The binder covered a patch of a putative lumazine-binding protein from Bacteroidota where a helix meets strands and loops. The patch offered phenylalanines, a proline, a tryptophan and a glycine-rich loop, along with several charged side chains.

Target sequence: MSANKNNNLIADYDAILAVAQVYVEGLKTGNVDLLKQTFHPDGLMAGFMPDGKLTTKLQFLFDFTEENGEAADVKAHVSILHKTETAAVVLVELEDLQGGVGSTDYLSFLKINGDWKALSKVFNLYWGR

The starting design, a 77-residue minibinder, lay against it mainly through its third helix: SEDVTPQLKHPDNPNEEEYVAFIKKLERLLKKLKKEYEAATDPQEIYDLIRNMYLTRLVLVTMRISLEDLRAAKAAQ

Co-folded model of the target and the binder:
């Protein structure tokens, strides 16, 4: 009889959460290198700007962070919504970006060559709180 | 502080000249907000100005990337 293995290892949950914390730290400190460490180079990002128009380029995240700087007061909550052996969806809730701006970020991850990397960020911005 | 969101609207599918003009408009808005921020003393006004600058930068950076993409597509001919 062949083995019946559980390939959803606790170590993989821990690794995904660690990468999500690097992402949060990148936002908090305004550190583009940490954000680039989170994402695969071919990563994508999409969400609506305050004028209601869609933005679709991951480069936006890096350029905006470079210009805008740190979000020193940001608070974050991170949850793994679901994972498989090689893929995951992670929810990052953010409060108190500059001026009290908030965000709900959905990060989609893949395990690539043994390392978890974000392949996409889809987000919803909030303001006026 | 005034909601800047109406000033962030731009034409659908702008051409190169429209991108350039709108980016200049947003740069002027951001400069105005920075001057108001430097002069502001009321904590709620300061908070609102920081938010308005954040929102303006989001759109400004998006427009700069869009213009770069348009120019790169033209240069590929």
């Amino acid at each position: 009889m062949s083995a019946n293995k559980n390939n959803n290892l606790i170590a993989d949950y821990d690794a995904i959460l660690a990468v999500a914390q690097v992402y949060v730290e990148g936002l908090k400190t305004g550190n583009v290198d940490l954000l680039k460490q989170t994402f695969h180079p071919d990563g994508l990002m999409a969400g609506f700007m305050p004028d209601g128009k869609l933005t679709t380029k991951l480069q936006f995240l890096f350029d905006f962070t470079e210009e805008n700087g740190e979000a020193a007061d940001v608070k974050a909550h991170v949850s793994i919504l679901h994972k498989t052996e090689t893929a995951a969806v992670v929810l990052v809730e953010l409060e108190d970006l500059q001026g009290g701006v908030g965000s709900t970020d959905y990060l989609s991850f893949l395990k690539i060559n043994g390392d978890w990397k974000a392949l996409s960020k889809v987000f919803n911005l909030y303001w006026g709180r | 502080s005034e909601d800047v969101t109406p000033q962030l609207k731009h034409p659908d599918n702008p051409n190169e000249e429209e991108y350039v003009a709108f980016i200049k408009k947003l740069e002027r808005l951001l400069k105005k907000l920075k001057k108001e921020y430097e002069a502001a003393t009321d904590p709620q006004e300061i908070y609102d100005l920081i938010r308005n600058m954040y929102l303006t930068r989001l759109v400004l950076v998006t427009m700069r990337i869009s213009l770069e993409d348009l120019r790169a597509a033209k240069a590929a001919q």

All structures and outcomes were computed rather than measured, with binding changes reflecting how a structure prediction rated each interface. Each design was compared with its parent, the best design up to that point.

K9A and Y54N together were predicted to weaken binding greatly, and no reliable pose emerged. The binder's Lys9 had only grazed the target's Asp51, whereas Tyr54 had rested against the target's Phe64, Asn68, Leu97, Gln98 and Val101. Asparagine probably could not fill the ring's place, though the pairing left the cause uncertain.

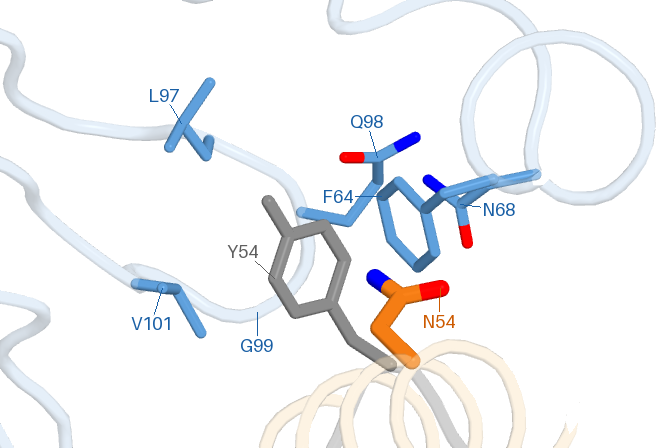
Y54N near the target's Phe64, Leu97 and Val101, with the old side chain gray, the new one orange and target residues blue. These views use one predicted model apiece and draw its polar contacts as dashes; the description keeps to bonds found in a majority of the models.

Computationally, the binder carrying R57E bound far less favorably than the parent, with no dependable placement. Arg57 had lain along the target's Phe64 and Glu67 and hydrogen-bonded to Asn68. Glutamate would put a negative charge beside Glu67, so repulsion was a likely explanation.

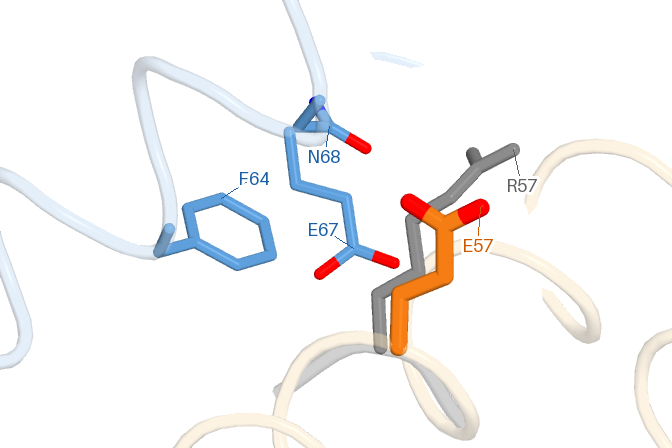
R57E beside the target's Phe64, Glu67 and Asn68.

Of the parent and the L55N variant, the parent was by far the better predicted binder. Leu55 had sat against the target's Pro50 and Trp127, two rings that presumably offered little to a polar amide. The variant could not be docked with confidence.

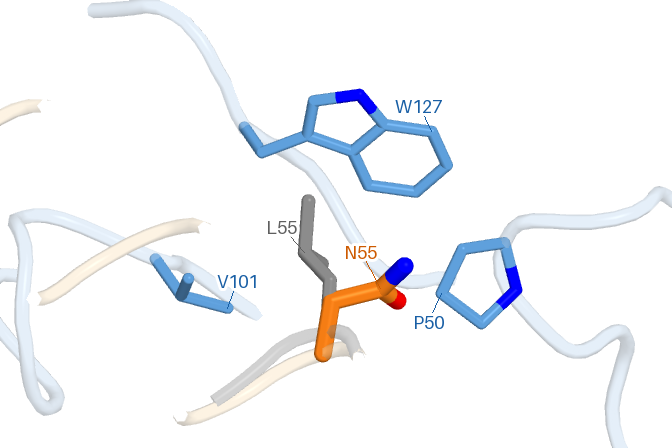
L55N with the target's Pro50, Val101 and Trp127.

E2M with L58M was predicted to strengthen binding, and this design became the parent. Position 2 made no lasting contact before or after. Met58 kept leucine's contacts with the target's Pro50, Phe60 and Phe64 and added Met49 and Leu125, while the binder's Thr5 came to rest on Trp127. The longer, flexible methionine plausibly filled this hydrophobic hollow better, although neither substitution was tested alone.

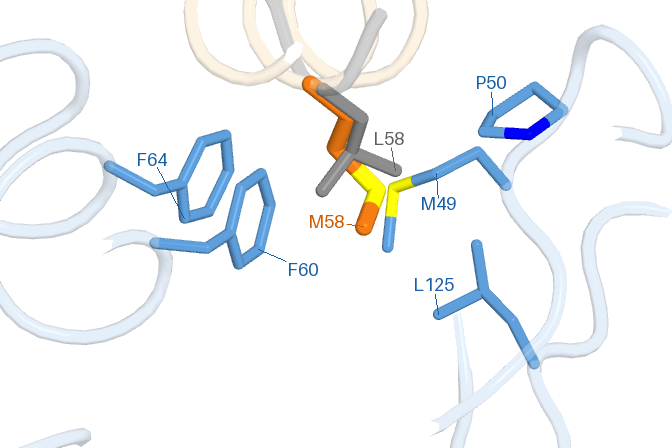
L58M among the target's Met49, Pro50, Phe60, Phe64 and Leu125.

The binder carrying R51Q and L60F fared much worse than the parent in the calculation, and its pose was uncertain. Arg51 had hydrogen-bonded to the backbone of the target's Gly99 and packed against Gly99, Val101 and Trp127; the binder's Leu60 had merely brushed Glu67. Either glutamine's shorter reach or phenylalanine's bulk could have been responsible.

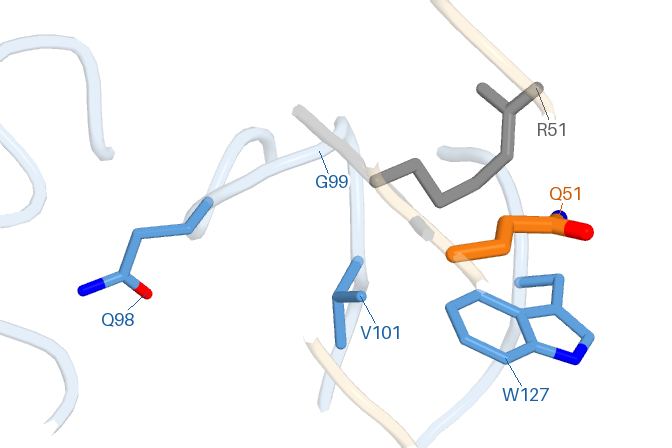
R51Q near the target's Gly99, Val101 and Trp127.

Between the parent and D69A, the prediction strongly favored the parent. Asp69 had formed a salt bridge with the target's Lys57, which alanine cannot make. The variant had no convincing pose, suggesting that this charge pair helped locate the far end of the helix.

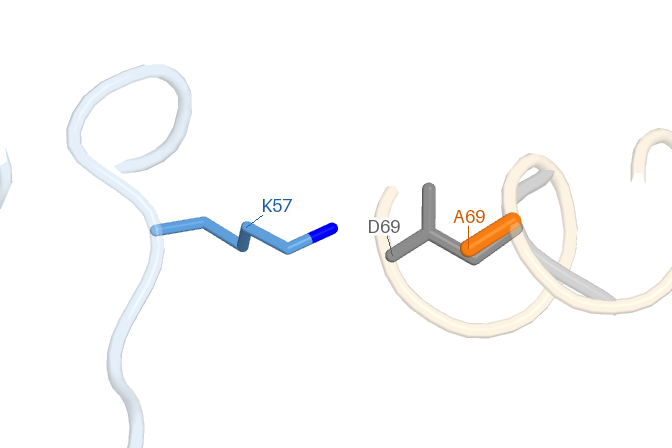
D69A opposite the target's Lys57.

Y54E was predicted to weaken binding severely, leaving the binder without a clear position. Glutamate replaced the ring that had nestled among the target's Phe64, Leu97 and Val101. Taken with the earlier asparagine design, this suggested that the site needed a broad, largely nonpolar side chain.

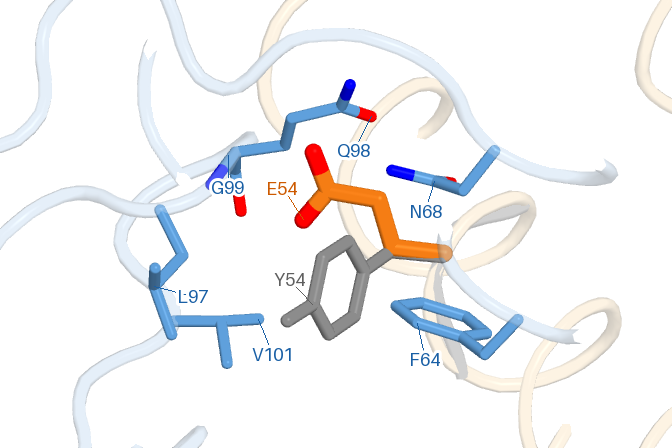
Y54E among the target's Phe64, Asn68, Leu97 and Val101.

In the model, the binder carrying R51K bound far less well than the parent and lacked a trustworthy pose. Lysine kept the charge, so charge alone was evidently insufficient. Both lysine and glutamine lack arginine's flat guanidinium group, which may have suited the surface formed by the target's Gly99, Val101 and Trp127.

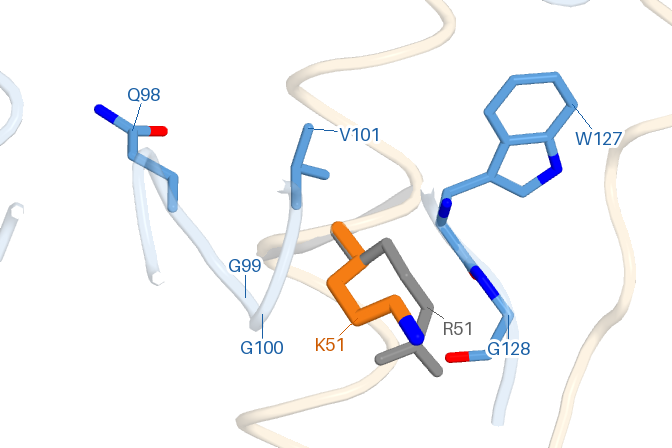
R51K near the target's Gly99, Val101 and Trp127.

Of the parent and V59H, the parent was the stronger computed binder by a wide margin. Val59 had fitted against the target's Pro50 and Asp51. A larger, more polar histidine may have crowded that loop, but no reliable pose was available to show it.

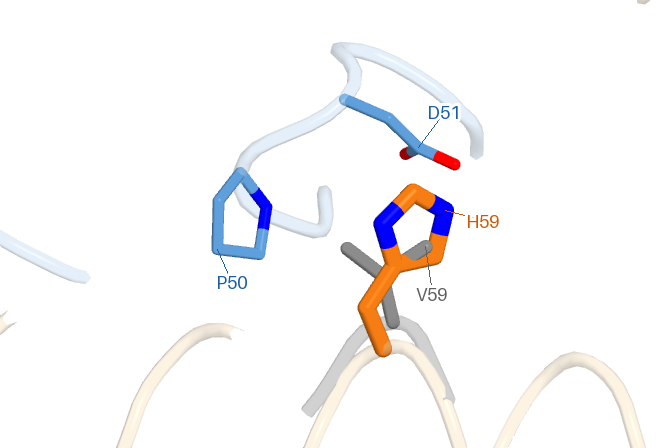
V59H beside the target's Pro50 and Asp51.

L55D brought a steep fall in predicted binding and no settled pose. Aspartate would press a charge against the target's Pro50 and Trp127, where leucine had offered hydrocarbon. As with asparagine, the likely cost was shielding a polar group from water while giving up nonpolar packing.

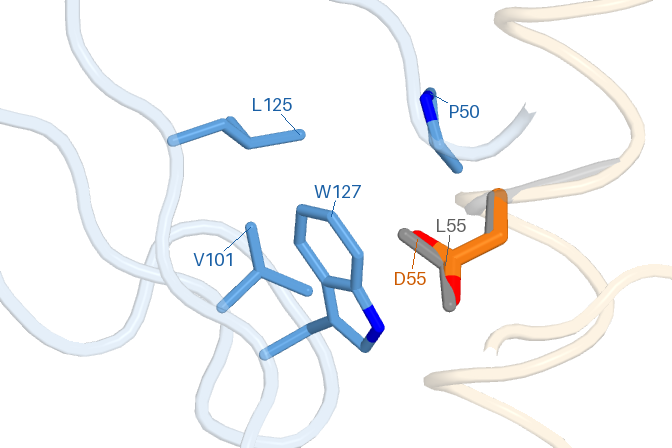
L55D with the target's Pro50, Leu125 and Trp127.

Computationally, the binder carrying L8M bound much less favorably than the parent. Leu8 had made only glancing contact with the target's Pro50 and Asp51, and methionine made no steady contact. The binder's Lys9 also lost a hydrogen bond to the Asp51 backbone, and its Val61 lost contact with Glu67. A shift in the binder's seating might explain so large an effect from a peripheral residue.

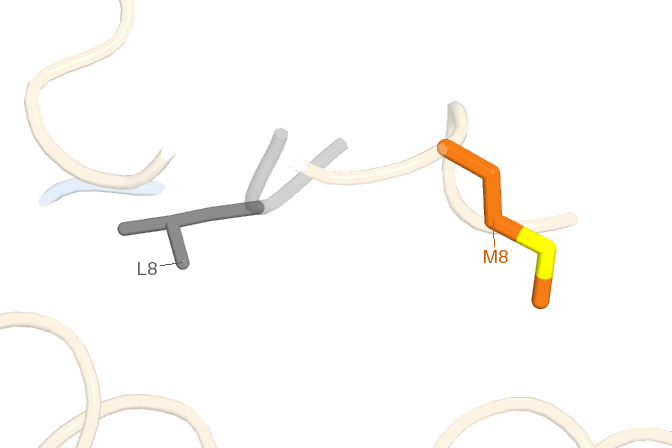
L8M in the binder, with no target residue close enough to draw.

Of the parent and R57K, neither was the clearly better predicted binder, and the parent was retained. Like arginine, lysine lay against the target's Phe64 and Glu67 and hydrogen-bonded to Asn68. A long, positively charged hydrogen-bond donor seemed to be enough here, consistent with the glutamate result.

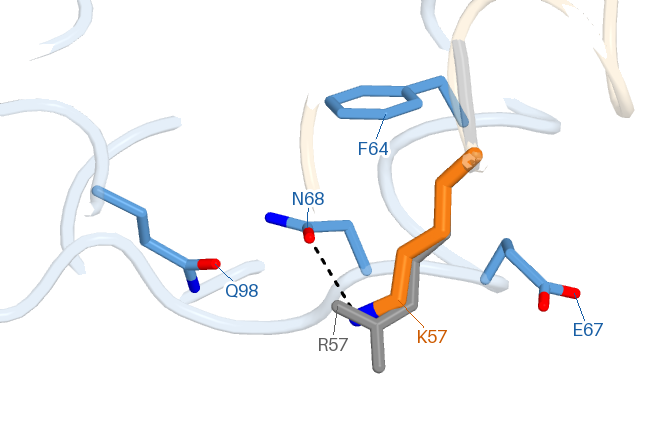
R57K beside the target's Phe64, Glu67 and Asn68.

M58I was predicted to weaken binding sharply. Isoleucine still touched the target's Met49, Pro50, Phe60 and Phe64, but no longer reached Leu125. Leucine had also fallen short of that residue, which suggested that this hollow rewarded methionine's unbranched length as well as its hydrophobicity.

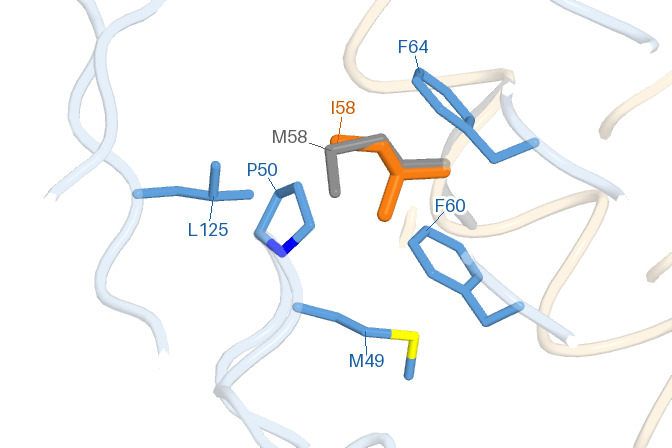
M58I among the target's Met49, Phe60, Phe64 and Leu125.

The binder carrying D12Q and R57L was computed to bind far worse than the parent, with no credible pose. Glutamine removed the charge behind Asp12's salt bridge to the target's Lys53, while leucine could neither hydrogen-bond to Asn68 nor complement Glu67. Either loss could have mattered.

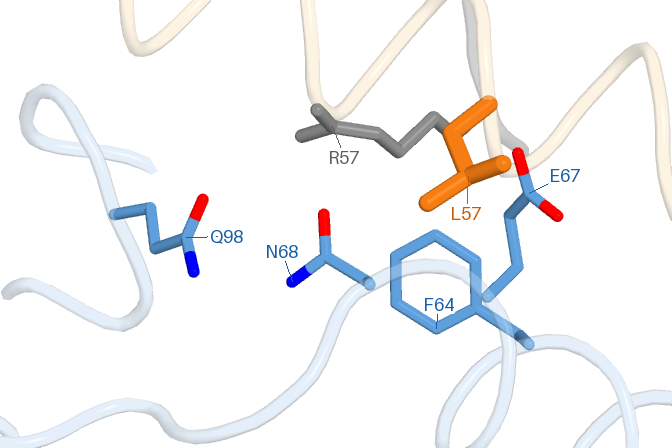
R57L near the target's Phe64, Glu67 and Asn68.

Of the parent and I46K, the better predicted binder was the variant, which became the new parent. Neither isoleucine nor lysine at this third-helix position touched the target consistently, so the contacts did not explain the gain.

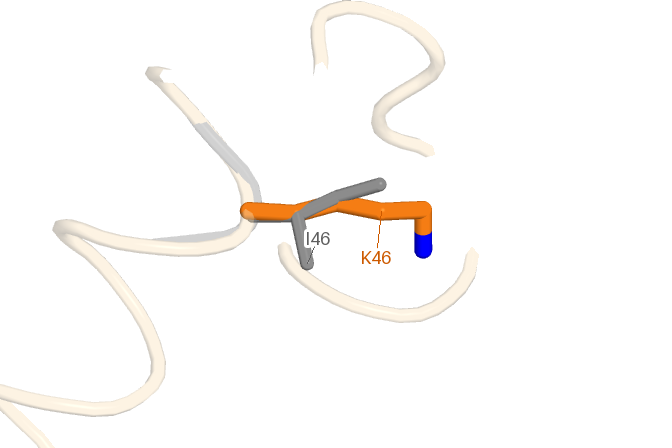
I46K in the binder, with no target residue near enough to show.

Y47K was predicted to strengthen binding and was carried forward. Tyr47 had packed against the target's Gly99 and Gly100 and hydrogen-bonded to Asp96, Arg129 and the Gly100 backbone. Lysine kept only the Gly99 contact, and the binder's Arg51 lost its backbone hydrogen bond to Gly99. These losses offered no explanation for the improvement, but they implied that those bonds were dispensable.

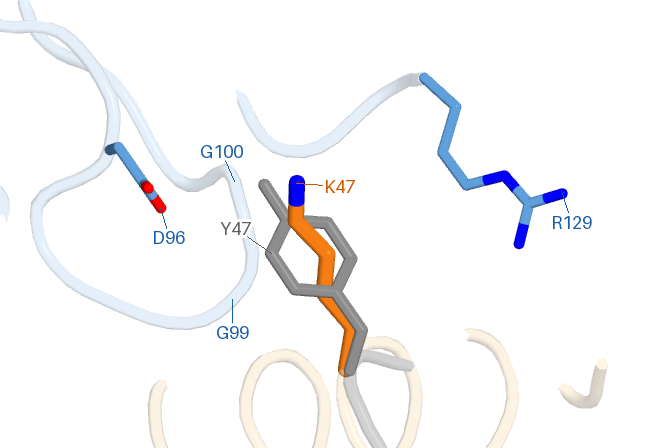
Y47K near the target's Asp96, Gly99, Gly100 and Arg129.

That design was the best overall. Carrying E2M, I46K, Y47K and L58M, it had a confidently modelled interface and far better predicted binding than the start.

Final sequence: SMDVTPQLKHPDNPNEEEYVAFIKKLERLLKKLKKEYEAATDPQEKKDLIRNMYLTRMVLVTMRISLEDLRAAKAAQ

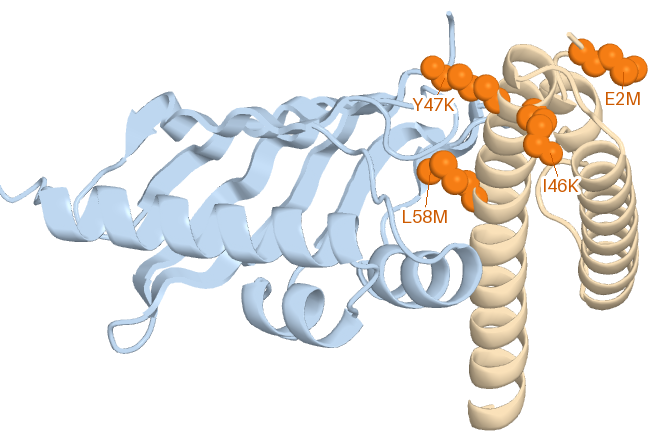
The final complex, with the target pale blue, the binder pale orange and side chains that differ from the start as orange spheres.

For this target, the predictions favored a helix with a nonpolar center. On the binder, that meant tyrosine at 54 against the target's Phe64, Leu97 and Val101, leucine at 55 against Pro50 and Trp127, methionine at 58 reaching Leu125, and a compact valine at 59. The binder's Ile50, Val61, Thr62 and Ile65 extended the packing but were never varied.

Around that center, they favored arginine specifically at 51, arginine or lysine at 57 near the target's Glu67 and Asn68, and aspartate at 69 facing its Lys57. Lysine was preferred at 46 and 47, for unclear reasons. The salt bridge from the binder's Asp12 to Lys53 was never tested alone, and the one from its Arg64 to Glu67 was not tested at all. The predictions argued against short polar or acidic residues at 54 and 55, a negative charge at 57, isoleucine at 58, histidine at 59 and methionine in place of Leu8.